Engineer: The target is ferredoxin, with this sequence: MKSYRLHTFVCQGKQCSAKGSEAIHESLKEKIRDRGLKGEVKSSRSGCLGVCRETGVAGEYSPVIVVYPEGTWYRNVTIEDVDEIIEKHLKGGQPVERLLHFRLDTKTV

The starting design is a 68-residue minibinder: ETITYSISKKRGGYYAQSSKGEEYRLFIGDKKSYLYELLNDPDDLPELSKKEAKEALKRFKKFVKRFV

Backbone model:
């Protein structure tokens, strides 16, 4: 089992897919490889992450990305945001605040 | 050896990774339960049935208990 410093999960639920979440995942995967993060950072597709049900307005926060183990949840991510996510967050360790939906608590023991 | 983990029922927050690379990666989206388990580094996380999700959650909890 390979250990990653960060692992992104890109929502492929109905509303996120309709707004291009597959292309976002492929862009992340390609740029993670091309910018020397392979083996350290991973992107995977997930099914629906349940965020679109929070408001009663379908797709209001779509597309959604989650970054673990931090528990950082991004909303309204577009393909134009991928570079900033990679450079600021995946390389630089700083969440992209304008996209932040919420952050889960994580614990290290 | 350390473990980094998250537990939240509301926002799909089951995740664990040990410093030695032994890891259990689970998500639960909402209570209708998209639970995913990453053991073999796939590009796509398979969606689990309700039964599979319960068993994966049991394995996840056993893994975390080794450290907590």

Analyst: All structures and outcomes here are computed rather than measured, so real binding may differ.

Engineer: The first trial pairs T4S with R11A. Binder T4 touches target P69 and hydrogen-bonds to T108, while binder R11 forms a salt bridge with target E54 and lies against W73, F102 and L104. Is the variant predicted to be a poorer binder than the starting design?

Analyst: Yes, a poorer one, with no reliable placement on the target. Losing arginine's charge and reach may matter, as may losing threonine's methyl group, but their effects cannot be separated. The start remains the working design.

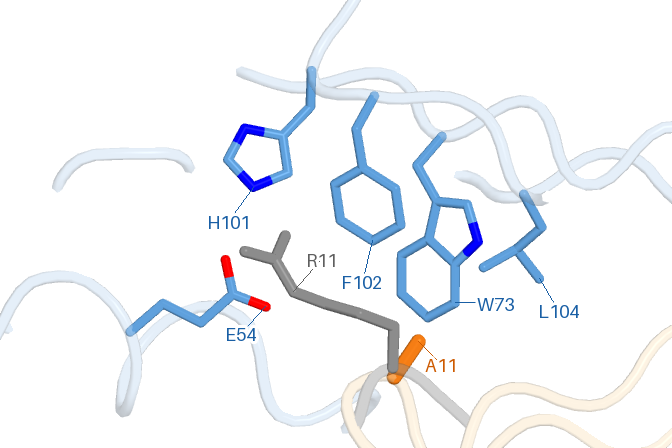
R11A, with the old side chain in gray, the new one in orange, and target E54, W73, H101, F102 and L104 in blue. In every panel, a dashed line is a polar contact in that particular model; the description keeps to bonds found in a majority of the models.

Engineer: G29A changes a binder loop glycine that just grazes target L49. Does it outperform the working design in predicted binding?

Analyst: No, it underperforms, and its position on the target becomes uncertain. The loop may need glycine's flexibility or lack room for a methyl group.

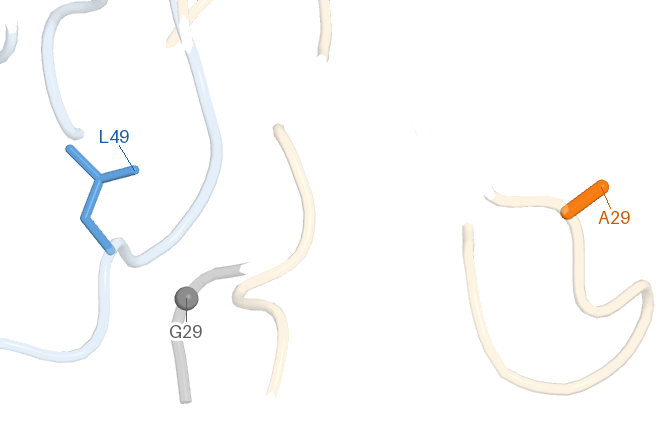
G29A laid onto the earlier design's pose, beside target L49.

Engineer: Y15W is in the binder's second strand, where tyrosine rests against target Y68 and P69. Which way does predicted binding move?

Analyst: Downward, and no dependable bound arrangement emerges. Tryptophan is also aromatic, but its larger ring system may fit this surface less well.

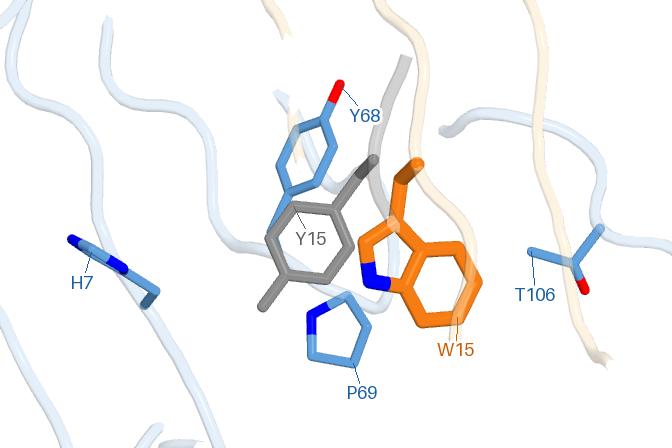
Y15W with target H7, Y68, P69 and T106.

Engineer: T2Y replaces a threonine near the binder's N-terminus that touches target V109. Is this expected to be a poorer binder?

Analyst: Yes, poorer, with a placement too uncertain to read contacts from. Perhaps the bulky ring disturbs the neighboring backbone pairing between binder I3 and target V109.

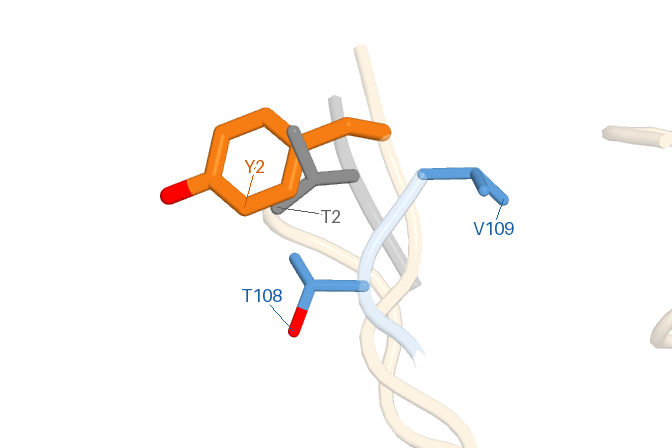
T2Y laid onto the earlier design's pose, with target T108 and V109.

Engineer: F27L is in the binder's third strand, where phenylalanine meets target F9, V66 and Y68. Is it predicted to outperform the working design?

Analyst: No, it underperforms and finds no convincing pose. Leucine preserves hydrophobicity, so the ring's broad, flat shape probably matters here.

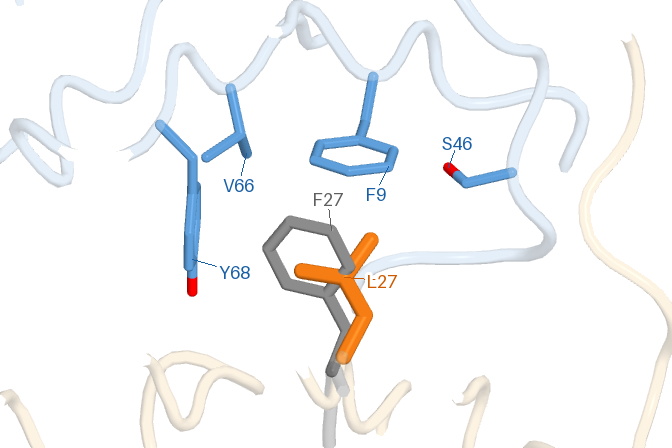
F27L with target F9, S46, V66 and Y68.

Engineer: On the same strand, R25L replaces an arginine that touches and hydrogen-bonds to target H7. What is the direction of any change?

Analyst: Sharply upward: predicted binding improves greatly, and R25L enters the working design. The leucine settles against target F9 and Y68. Binder Y36 gains contact with target H7 and F9, and binder Y34 with target G47, though the first strand loses some contacts. A compact hydrocarbon likely suits this aromatic patch better than a charge that is costly to bury.

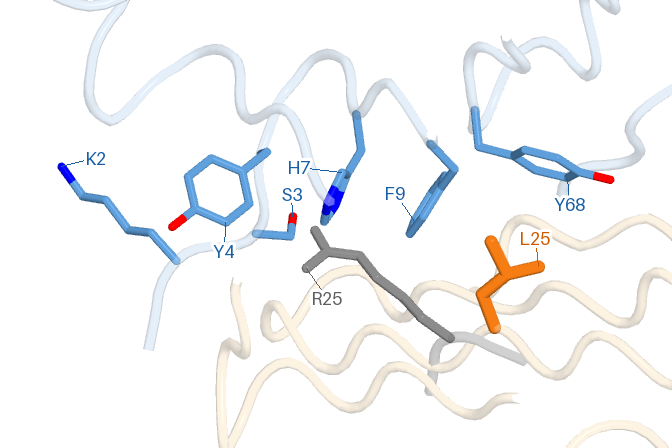
R25L with target residues including H7, F9 and Y68.

Engineer: L25W comes with D30W. Binder L25 touches target F9 and Y68, and binder loop residue D30 contacts target R53 through a salt bridge. Is the pair predicted to bind more poorly?

Analyst: Yes, far more poorly, without a trustworthy pose. Tryptophan may crowd the aromatic patch at position 25, and it removes the charge at position 30. Either or both could be responsible.

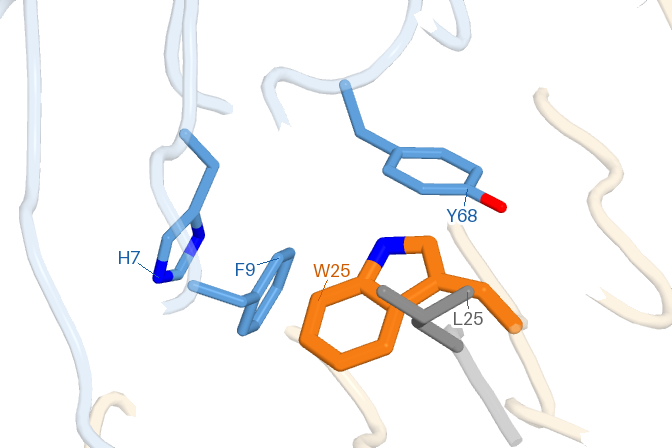
L25W with target H7, F9 and Y68.

Engineer: Next are F27V and Y34F. Binder F27 now touches target F9, L49, Y68 and W73, and Y34, in the binder's fourth strand, touches target G47. Does this variant outperform the working design?

Analyst: No, it is predicted to underperform. The valine reaches only target L49, while the new phenylalanine meets target C48. Binder Y36 also loses target H7 and F9. Thinner coverage of the hydrophobic surface is a plausible cause, but this trial cannot assign it to either mutation.

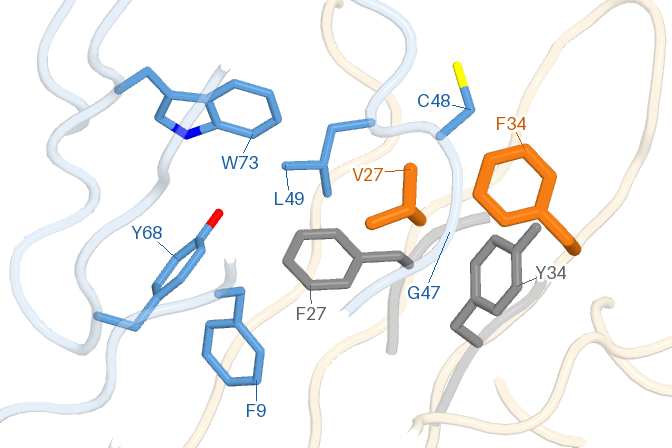
F27V and Y34F with target F9, G47, C48, L49, Y68 and W73.

Engineer: Y36V shortens a fourth-strand binder residue lying against target H7 and F9. In which direction does binding go?

Analyst: Downward, in the prediction. Valine keeps target F9 but misses H7, and binder L38 loses target M1 and S3. The tyrosine seems to span a distance that valine cannot.

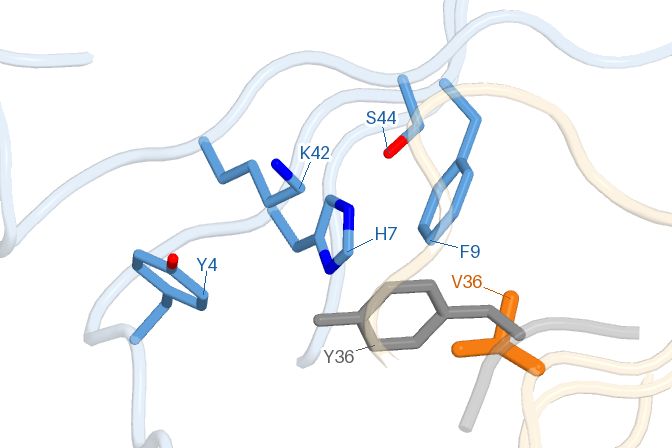
Y36V with target Y4, H7, F9, K42 and S44.

Engineer: P42T alters a binder loop proline whose backbone hydrogen-bonds to target S44. Is the expected result a poorer binder?

Analyst: Yes, a poorer binder. That bond survives, but binder D41 loses its backbone bond and packing with target K42, and binder D44 no longer nestles against target R45. Proline's rigidity may hold those neighbors in position.

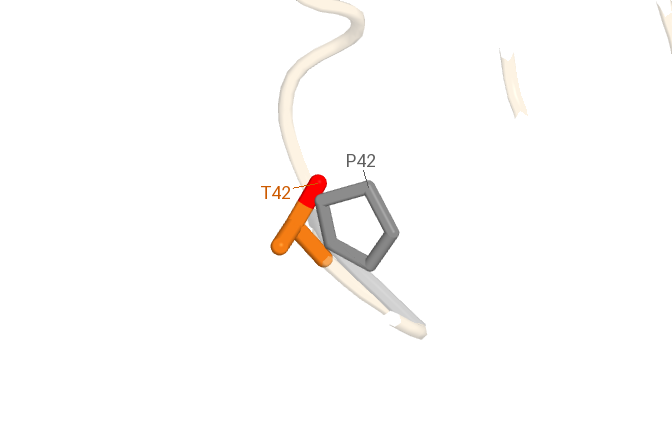
P42T, with no target residue close enough to be drawn.

Engineer: G13L comes with D43E. Binder G13, in the second strand, has no lasting target contact. Binder loop residue D43 has a salt bridge to target K42 and a backbone bond to R45. Does the pair outperform the working design?

Analyst: Yes, it outperforms in predicted binding, and both mutations are kept. The leucine reaches target W73. The glutamate retains the backbone bond, hydrogen-bonds to target H25 and forms salt bridges with K29 and R45, although it approaches the like-charged target E26. Binder F27 loses its aromatic partners. Added hydrophobic contact, longer acidic reach or both may outweigh those costs.

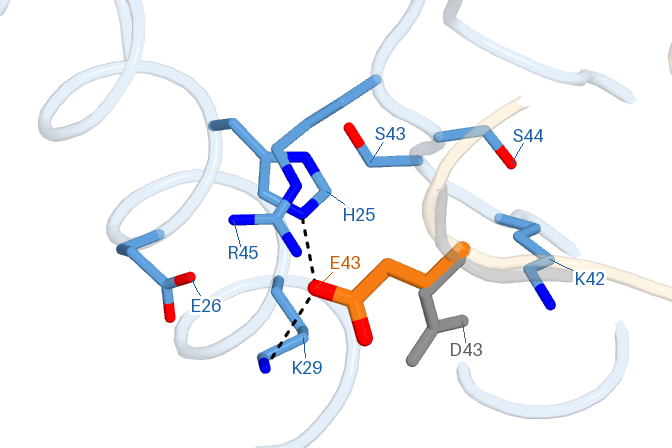
D43E with target residues including H25, E26, K29, K42 and R45.

Engineer: L45A trims a binder loop leucine that touches target F9 and S46 and pairs with the backbone of target R45. Which way does modelled binding shift?

Analyst: Downward. The alanine holds no steady contact, even through its backbone. Leucine probably anchors this loop at the edge of the aromatic patch.

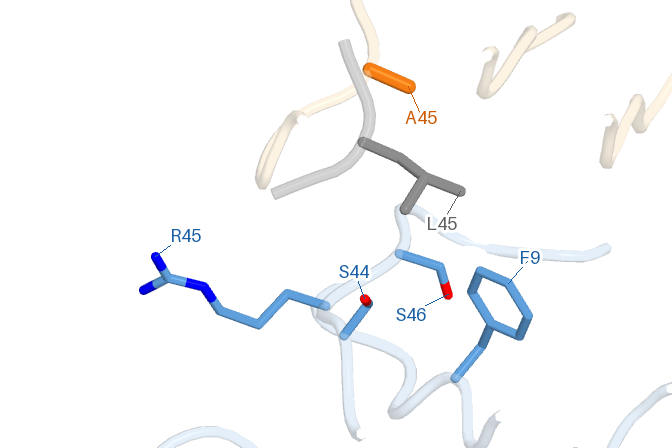
L45A with target F9, S44, R45 and S46.

Engineer: L25Y puts a ring where the binder's leucine meets target F9 and Y68. Is this a poorer binder than the working design?

Analyst: Yes, far poorer by prediction. The tyrosine makes no persistent target contact, and the hydrogen bond from binder E23 to target H7 disappears. Alongside the arginine and tryptophan variants, this suggests that the site favors a nonpolar side chain of moderate size.

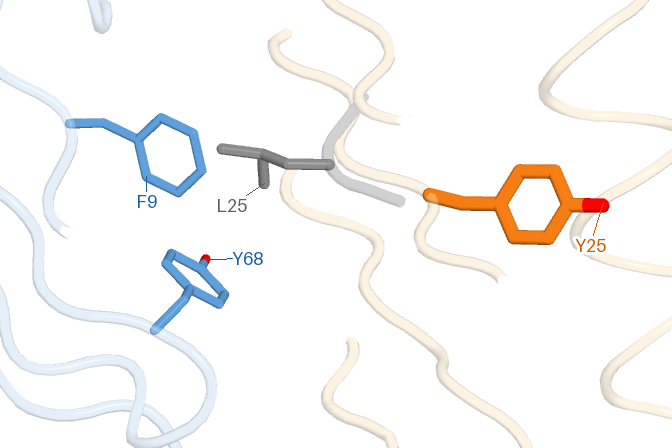
L25Y with target F9 and Y68.

Engineer: L48I changes a binder loop residue with no stable target contact. Does it outperform the working design?

Analyst: Yes, it is predicted to bind better, and L48I is carried forward. Isoleucine makes no stable contact either. Elsewhere, binder L13 gains target L104, binder Y34 gains target L49, and binder E23 hydrogen-bonds to target S3 instead of H7, while some other hydrogen bonds vanish. The effect may be indirect, as the contacts do not clearly explain it.

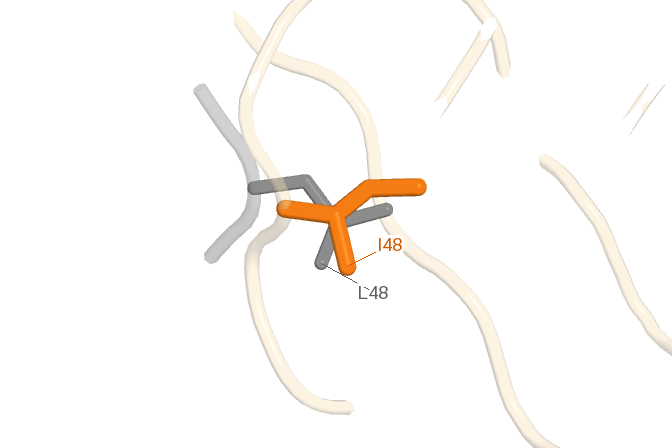
L48I, with no target residue near enough to be shown.

Engineer: S8D is paired with L35Y. Binder S8, in the first strand, only brushes target L104, and binder L35, in the fourth, has no consistent target contact. What direction does predicted binding take?

Analyst: Steeply downward, and the binder shifts on the target. The aspartate lies against target L104, while the tyrosine still finds no regular partner. A charge beside a hydrophobic residue could be costly, or the ring could disturb the binder's own fold. Neither mutation is isolated.

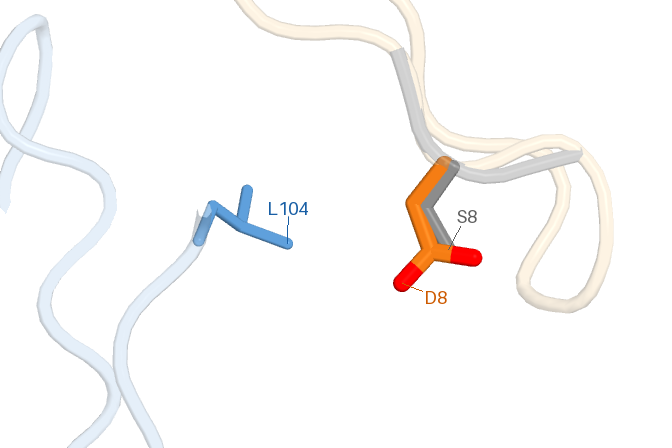
S8D beside target L104.

Engineer: L45A returns, now in the design carrying L48I. The leucine again touches target F9 and S46 and bonds to the backbone of target R45. Is the variant expected to bind more poorly?

Analyst: Yes, much more poorly. This time alanine keeps the backbone bond and target S46, but it still misses F9, and the contacts gained with L48I disappear. Both alanine trials lose this position's contact with target F9, which suggests that leucine's reach matters.

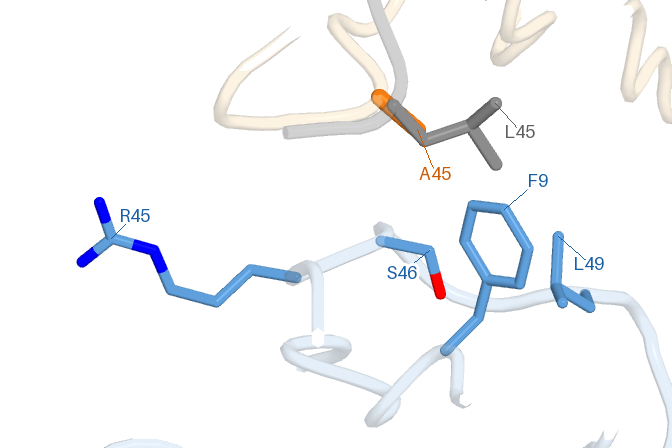
L45A with target F9, R45, S46 and L49.

Engineer: Y34F now appears alone, at a binder tyrosine resting against target G47 and L49. Does it outperform the working design?

Analyst: No, predicted binding falls a long way. The ring keeps both contacts, but binder L13 loses target L104 and binder E23 loses its bond to target S3. The hydroxyl appears important, yet it has no evident hydrogen bond to the target, so the size of the drop is unexplained.

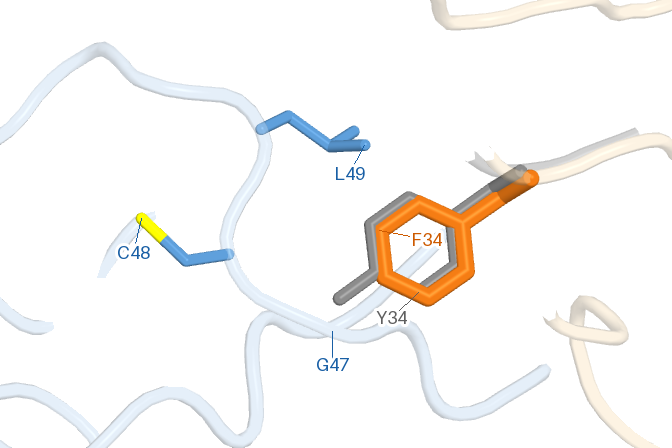
Y34F with target G47, C48 and L49.

Engineer: Which design is best overall?

Analyst: The one carrying G13L, R25L, D43E and L48I. It is predicted to bind far better than the start, with a confidently modelled interface: ETITYSISKKRGLYYAQSSKGEEYLLFIGDKKSYLYELLNDPEDLPEISKKEAKEALKRFKKFVKRFV

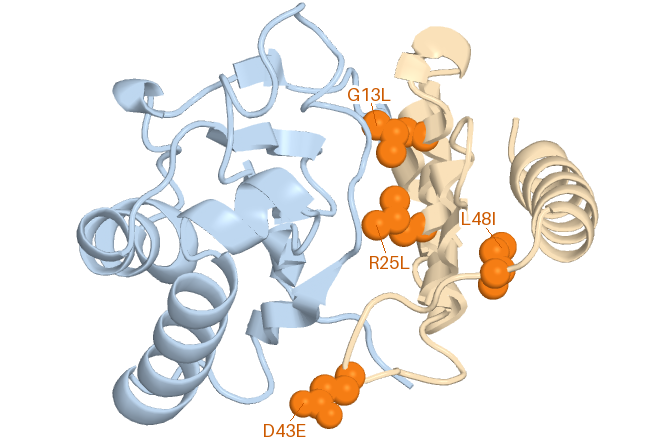
The final complex, with the target in pale blue, the binder in pale orange, and side chains that differ from the start as orange spheres.

Engineer: What does this target want from a binder?

Analyst: The predictions favor well-fitted hydrophobic side chains around target F9 and Y68, most clearly leucine at binder position 25, supported by leucine at 45. They favor keeping the binder's Y15, F27, Y34 and Y36 rings, including the Y34 hydroxyl. Leucine at 13, against target W73 and L104, and glutamate at 43, near target K29, are supported only as a pair.

Around that center, the binder's first strand pairs with the backbone of target K107 and V109. Binder R11 meets the acidic target E54, while binder D41 and D44 meet the basic target K42 and R45. Binder G29, P42 and I48 are also preferred, perhaps for loop shape.

The predictions argue against arginine or large rings at binder position 25, extra bulk at 2 or 15, and smaller side chains at 27, 36 or 45.